Side-chain replacements in a minibinder against a Pseudomonadaceae peptidase

The starting design was a 64-residue minibinder with three helices, modelled against a peptidase from Pseudomonadaceae, possibly a single domain of the enzyme. All structures and binding effects described here came from computation rather than experiment.

Target sequence: MPDNPALGYVPGQSLIRNRPRLSAPIVPWVAQGERYPFPWRGGPFRLTQGPGGSYSHQDVRSRYAMDIAMPEGTPIIAARAGRVLDLENSQSGAWPSPSGNFVRVLHSDASTGVYLHLSRGSVRVQVGQQVKLGSVLGLSGNTGHSNGPHLHFVVQRNSGLGWVSIPFQFNQPLQGLPNFALGR

Starting binder sequence: SFFEDEENREDKRRRLSRLSEEQISALIAELQRLKDGVKPGSILYEAYREMLEFVREYRRRRFR

Binder residues Lys12, Arg15, Leu16, Leu19, Leu27, Met51 and Val55 gathered around target Trp29. In the third helix, Ile43, Leu44 and Met51 covered a hydrophobic patch comprising target Leu85, Leu106, Val127 and Trp163, while Tyr48 hydrogen-bonded to target Asn158. Binder Gly37 and Lys39 made backbone hydrogen bonds with target Ser14 and Gly12, respectively. Each mutant was built on, and compared with, the best design so far, called the template. Below, residues belong to the binder unless assigned to the target.

The first mutant changed arginine 15 to proline and glutamate 30 to tyrosine. Arg15, in the first helix, lay against target Trp29 and formed a salt bridge with target Glu34, close to the like-charged Arg80. Glu30, in the second helix, had no lasting contact. The pair was predicted to be very harmful, and no reliable binding arrangement emerged. Proline cannot form the salt bridge and tends to break helices, making it the likelier cause.

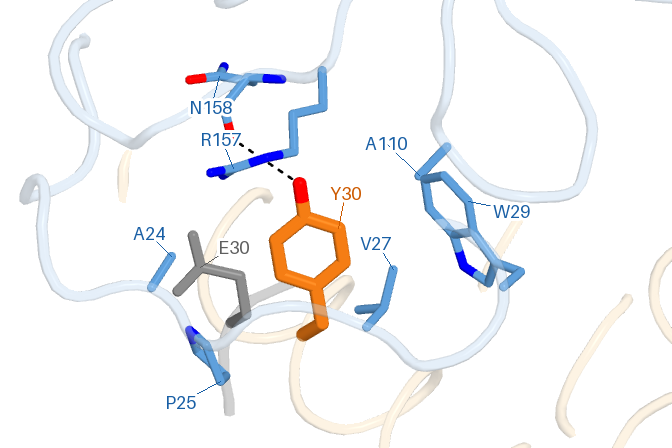
Glutamate 30 to tyrosine near target Val27, Arg157 and Asn158, with the old side chain gray, the new one orange and target residues blue. Dashes in these pictures mark polar contacts in a single prediction; only those that persist from model to model count as bonds in the text.

Arginine 15 to proline was next combined with valine 38 to alanine, at a loop position resting on target Gly12 and Gln13. The predicted effect was strongly negative, and the binder could not be placed with confidence. The recurrence added to the suspicion of proline, although the smaller alanine may also have loosened the loop.

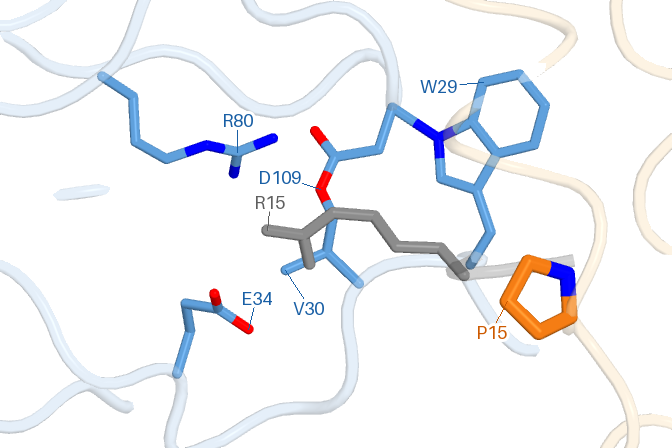
Arginine 15 to proline, with target Trp29, Glu34 and Arg80.

Another mutant carried aspartate 5 to serine and lysine 12 to arginine. Asp5, in the N-terminal loop, made no steady contact, whereas Lys12 touched target Trp29 and Ser108. These replacements were predicted to be harmless but brought no gain, so the template was kept. Ser5 stayed clear of the target. Arg12 gave up Trp29 but hydrogen-bonded to the backbone of target Ser108, perhaps an even trade.

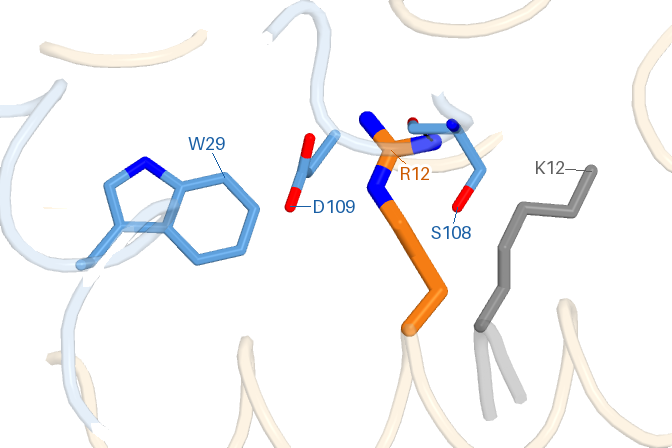
Lysine 12 to arginine, with target Trp29, Ser108 and Asp109.

In the third helix, leucine 44 to phenylalanine was paired with alanine 47 to aspartate. Leu44 sat against target Leu85, Leu106 and Trp163, and Ala47 grazed target Leu106. The mutant was expected to be a far weaker binder, and its position was uncertain. A bulky ring and a carboxylate could each have been a poor fit for this hydrophobic patch.

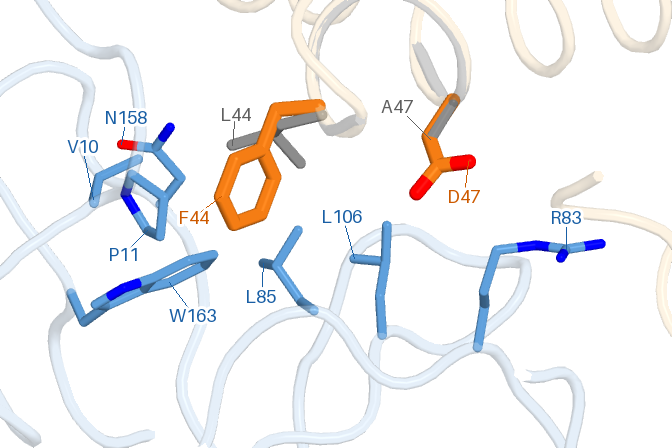
Leucine 44 to phenylalanine and alanine 47 to aspartate, with target Leu85, Leu106 and Trp163.

Serine 1 to leucine was tested with leucine 44 to valine. Ser1 only brushed target Arg83, in contrast to the close packing of Leu44. Here the predicted effect was severely negative, with no dependable model of the complex. Valine is shorter than leucine and less suited to a helix, so it may have left the patch underfilled.

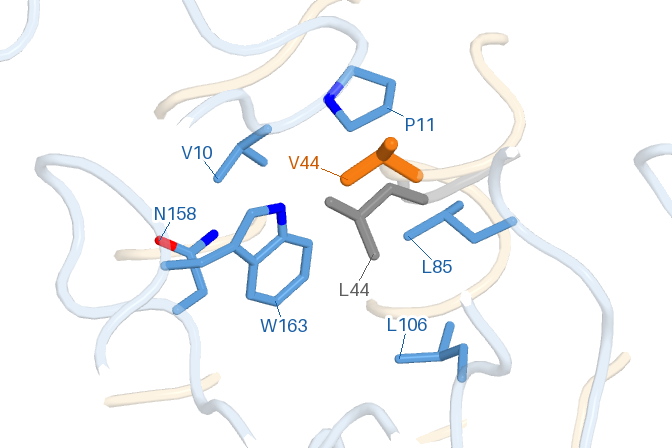
Leucine 44 to valine, with target Leu85, Leu106 and Trp163.

The next replacements were phenylalanine 3 to tyrosine and leucine 31 to alanine. Phe3, near the N terminus, lightly touched target Ser108, and Leu31, in the second helix, lightly touched target Ala110. Together they were predicted to be highly harmful. The binder adopted another orientation, with Tyr3 skimming target Val30 and Ala31 skimming target Ile26. The faint original contacts did not explain so large a loss, though Leu31 may have supported the binder's own fold.

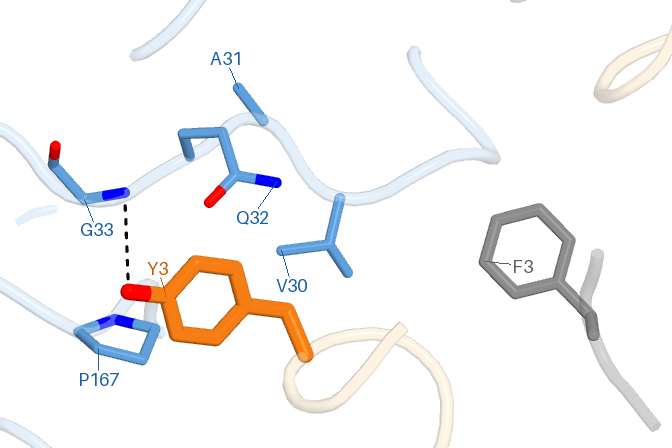
Phenylalanine 3 to tyrosine, with target Val30, Ala31 and Gln32.

Lysine 12 to proline and leucine 27 to isoleucine altered side chains that both met target Trp29, from the first and second helices. A much weaker binder was expected, and no trustworthy placement was found. Proline probably distorted the first helix, but the branching of isoleucine close to the backbone may have contributed.

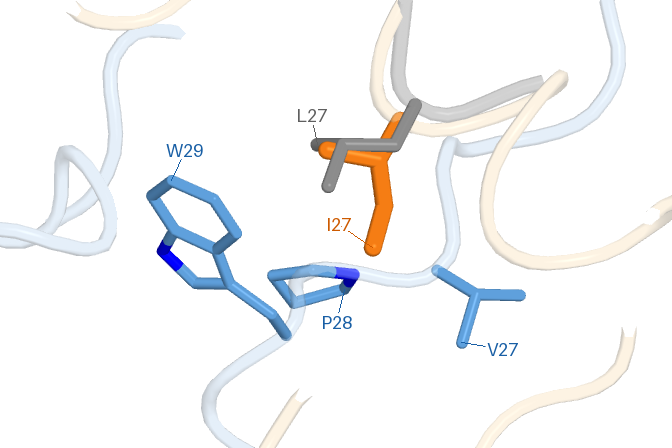
Leucine 27 to isoleucine, with target Val27, Pro28 and Trp29.

Phenylalanine 2 to leucine was made alongside aspartate 11 to glutamate. Phe2 rested on target Arg83, and Asp11, in the first helix, just reached target Ser108. The predicted effect was plainly negative. Leu2 settled against target Gly82 and Ser108, Glu11 held no contact, and the backbone hydrogen bond between Gly37 and target Ser14 disappeared. An aromatic face may suit the target arginine better than an aliphatic chain does.

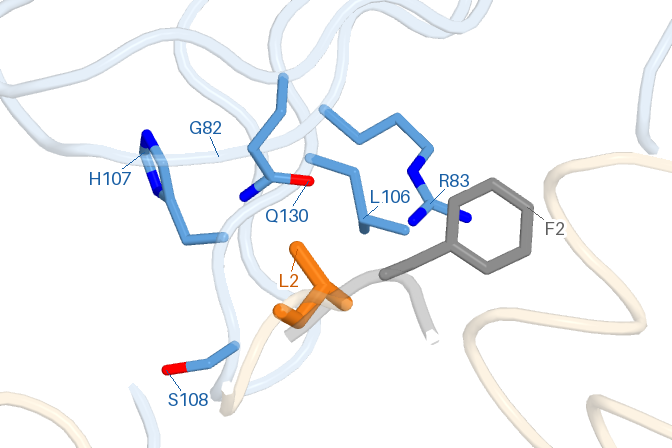
Phenylalanine 2 to leucine, with target Gly82, Arg83 and Ser108.

A further mutant combined phenylalanine 2 to glutamate with arginine 15 to glutamine, changing the partners of target Arg83 and Glu34, respectively. It was expected to be a much weaker binder. In a different docking arrangement, Glu2 found no stable partner and Gln15 lay against target Arg80 and Asp109. Losing both the ring and the salt bridge plausibly unseated this end of the binder.

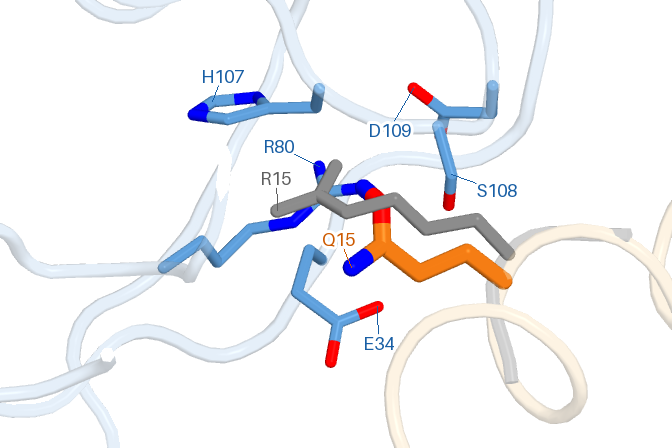
Arginine 15 to glutamine, with target Glu34, Arg80 and Asp109.

Aspartate 5 to asparagine and leucine 31 to isoleucine involved one residue free of the target and one at the edge of target Ala110. The combination was predicted to be very harmful and gave no convincing complex. Interface contacts offered little explanation. As with the earlier alanine, a change at position 31 might have upset packing between the binder's helices.

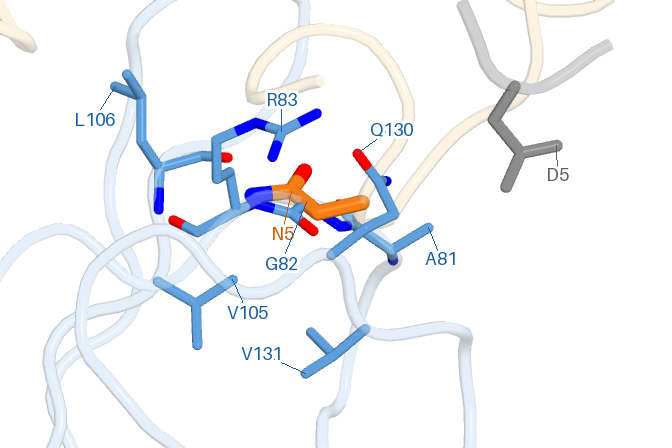
Aspartate 5 to asparagine, with target Ala81, Arg83 and Gln130.

Phenylalanine 3 to glycine removed the light contact with target Ser108, and accompanied leucine 44 to phenylalanine at the hydrophobic patch. Their predicted effect was strongly negative. The binder docked differently, with Gly3 unengaged and Phe44 on target Pro20 and Leu22. With the other mutants at position 44, this suggested that the patch fitted leucine closely, although none of those replacements was tested alone.

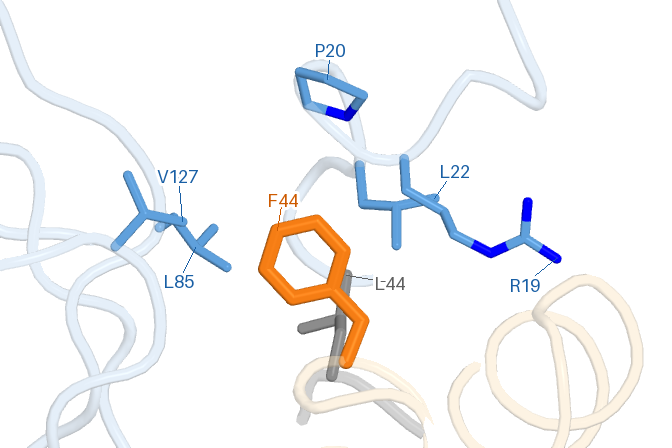
Leucine 44 to phenylalanine, with target Pro20, Leu22 and Leu85.

Arginine 15 to tyrosine and leucine 19 to phenylalanine put rings at positions bordering target Trp29, the latter in the loop after the first helix. This mutant was expected to be a far weaker binder. Both rings reached Trp29, Tyr15 hydrogen-bonded to target Asp109, and salt bridges joined Arg18 to target Glu34 and Glu50 to target Arg83. However, the binder shifted, separating Phe2 from target Arg83, Leu16 from target Trp29 and Ile43 from target Leu85. The added bulk apparently cost more packing than it supplied.

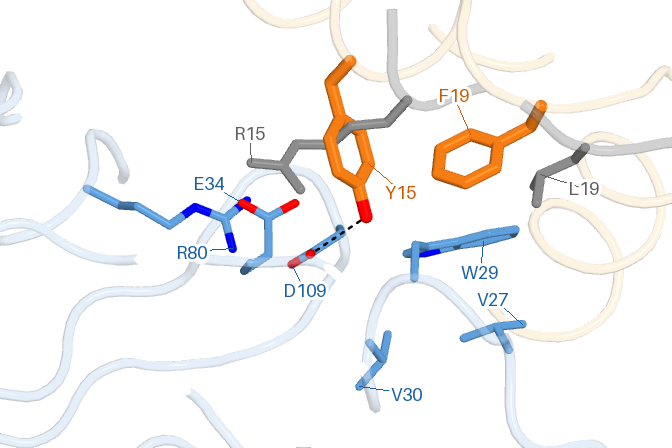
Arginine 15 to tyrosine and leucine 19 to phenylalanine, with target Trp29, Glu34 and Asp109.

Arginine 15 to tyrosine was also paired with phenylalanine 2 to methionine, at the position that covered target Arg83. The pair was predicted to be clearly harmful. Met2 only grazed target Arg83 and Gln130, and Tyr15 only grazed target Pro28 and Trp29. Ala26 gained contact with target Ile26, but Leu16 again left target Trp29. Tyrosine seemed a poor substitute for a cation able to pair with target Glu34.

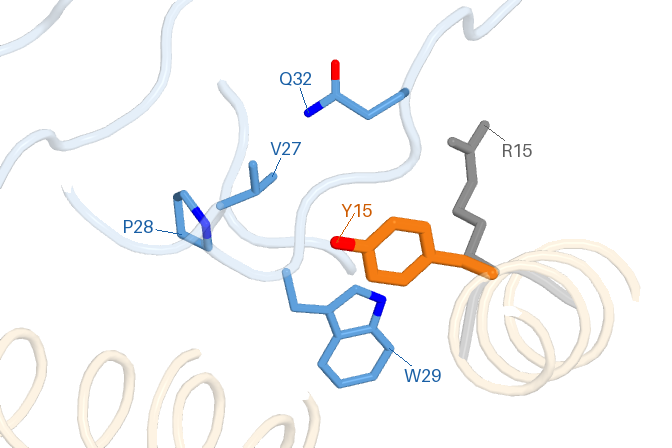
Arginine 15 to tyrosine, with target Val27, Pro28 and Trp29.

Aspartate 5 to lysine and glutamate 30 to lysine reversed the charges of residues with no steady target contact. The predicted effect was negative and large. Lys5 came near target Lys132, while Lys30 touched target Val27 and approached target Arg157. Repulsion between like charges was a likely reason at both sites.

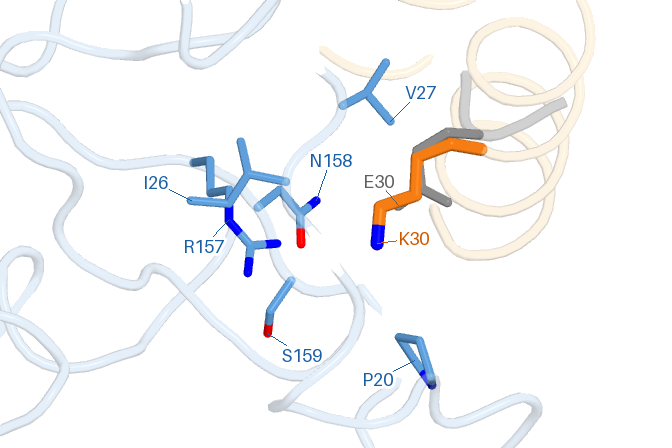
Glutamate 30 to lysine, with target Val27, Arg157 and Asn158.

In the second helix, leucine 27 to phenylalanine was joined by glutamate 30 to tyrosine. Leu27 had leaned on target Trp29, and Glu30 had been unengaged. These replacements were predicted to be helpful, and the mutant became the template. Phe27 reached target Asp109, Tyr30 hydrogen-bonded to the backbone of target Asn158, and Glu50 formed a salt bridge with target Arg83. The rings probably spanned gaps to the target, though their contributions could not be separated. The result also pointed to proline as the problem in the first mutant, which had carried Tyr30 too.

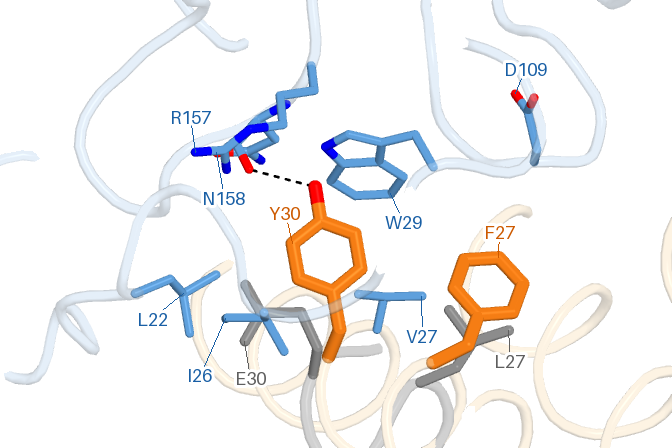
Leucine 27 to phenylalanine and glutamate 30 to tyrosine, with target Trp29, Asp109 and Asn158.

On this template, aspartate 5 to serine was combined with lysine 12 to leucine. Asp5 now brushed target Lys132, and Lys12 lay on target Ser108 and hydrogen-bonded to its backbone. The mutant was expected to be a stronger binder and was adopted as the template. Ser5 touched target Gln130, while Leu12 nestled against target Ser108 and Asp109 and bonded to Ser108 through its own backbone. Glu7 newly met target Ala81 and Lys132 and hydrogen-bonded to the backbone of target Leu133, although the Glu50 salt bridge was lost. The N-terminal segment appeared to sit more snugly. Ser5 had brought no gain alongside Arg12, hinting at a role for leucine, but the templates differed.

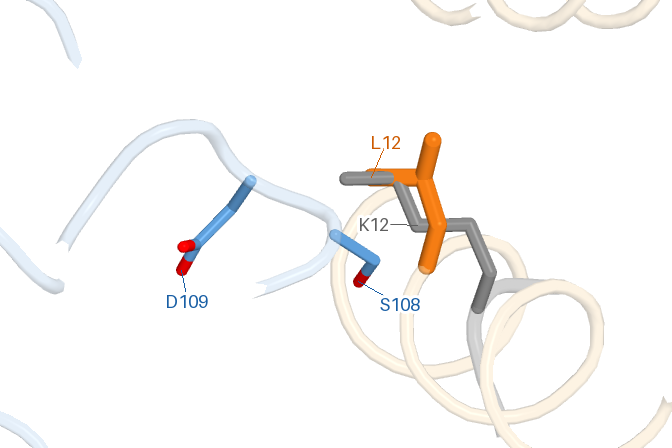
Lysine 12 to leucine, with target Ser108 and Asp109.

Leucine 19 to lysine was then tested with leucine 34 to methionine. Leu19 covered target Val27, Pro28 and Trp29, and Leu34, in the second helix, met target Leu22 and Asn158. The predicted effect was neutral, leaving the template unchanged. Lys19 retained only Trp29, whereas Met34 lay along target Asn158, Ser159 and Gly160. Phe27 gained target Val30, but Arg15 lost packing against target Trp29, Glu34 and Arg80. The gains and losses may have cancelled.

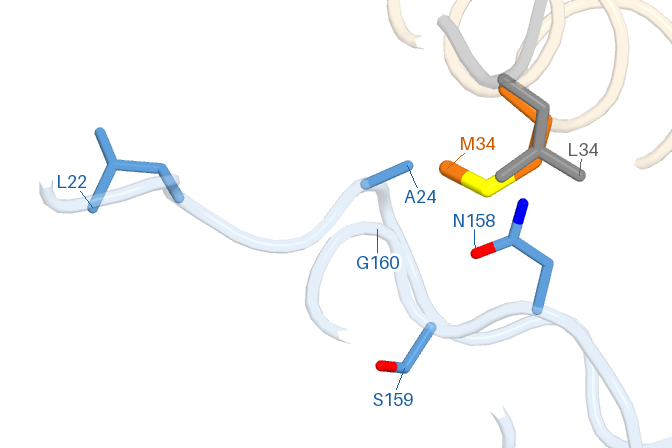
Leucine 34 to methionine, with target Leu22, Asn158, Ser159 and Gly160.

The best design therefore carried aspartate 5 to serine, lysine 12 to leucine, leucine 27 to phenylalanine and glutamate 30 to tyrosine. It was expected to be a far stronger binder than the starting design, and its interface was modelled with confidence.

Final binder sequence: SFFESEENREDLRRRLSRLSEEQISAFIAYLQRLKDGVKPGSILYEAYREMLEFVREYRRRRFR

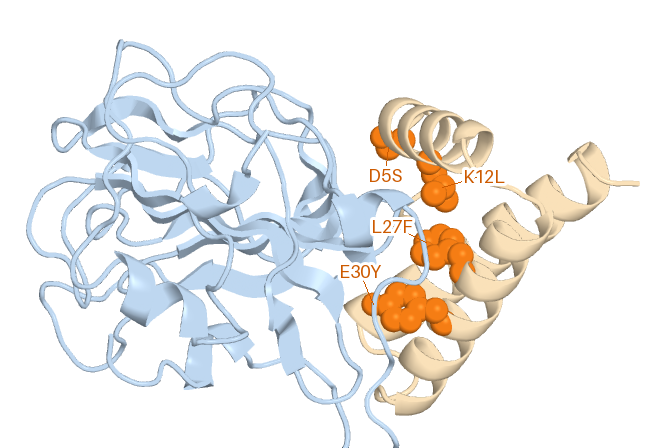
The whole final complex, with the target pale blue, the binder pale orange and side chains that differ from the start as orange spheres.

Because every replacement was tested in a pair, the preferences at individual positions remained inferences. The predictions favored leucine at position 44, flanked by Ile43 and Met51, over the hydrophobic surface around target Leu85, Leu106 and Trp163. They favored phenylalanine at position 2 against target Arg83, and arginine at position 15, which in the final model lay on target Trp29 and formed salt bridges with target Glu34 and Asp109. Leu19 and Phe27 added cover for target Trp29, Tyr30 and Tyr48 offered hydrogen bonds to target Asn158, and the backbone of Gly37 and Lys39 held the target loop at Ser14 and Gly12. A small polar residue at position 5 with leucine at position 12 suited the surface around target Gln130 and Ser108.

The predictions argued against proline in the first helix, larger or smaller side chains at position 44, aspartate at position 47, replacement of Phe2, Phe3, Arg15 or Leu31, added bulk at positions 15 and 19 together, and positive charges at positions 5 and 30, near target Lys132 and Arg157.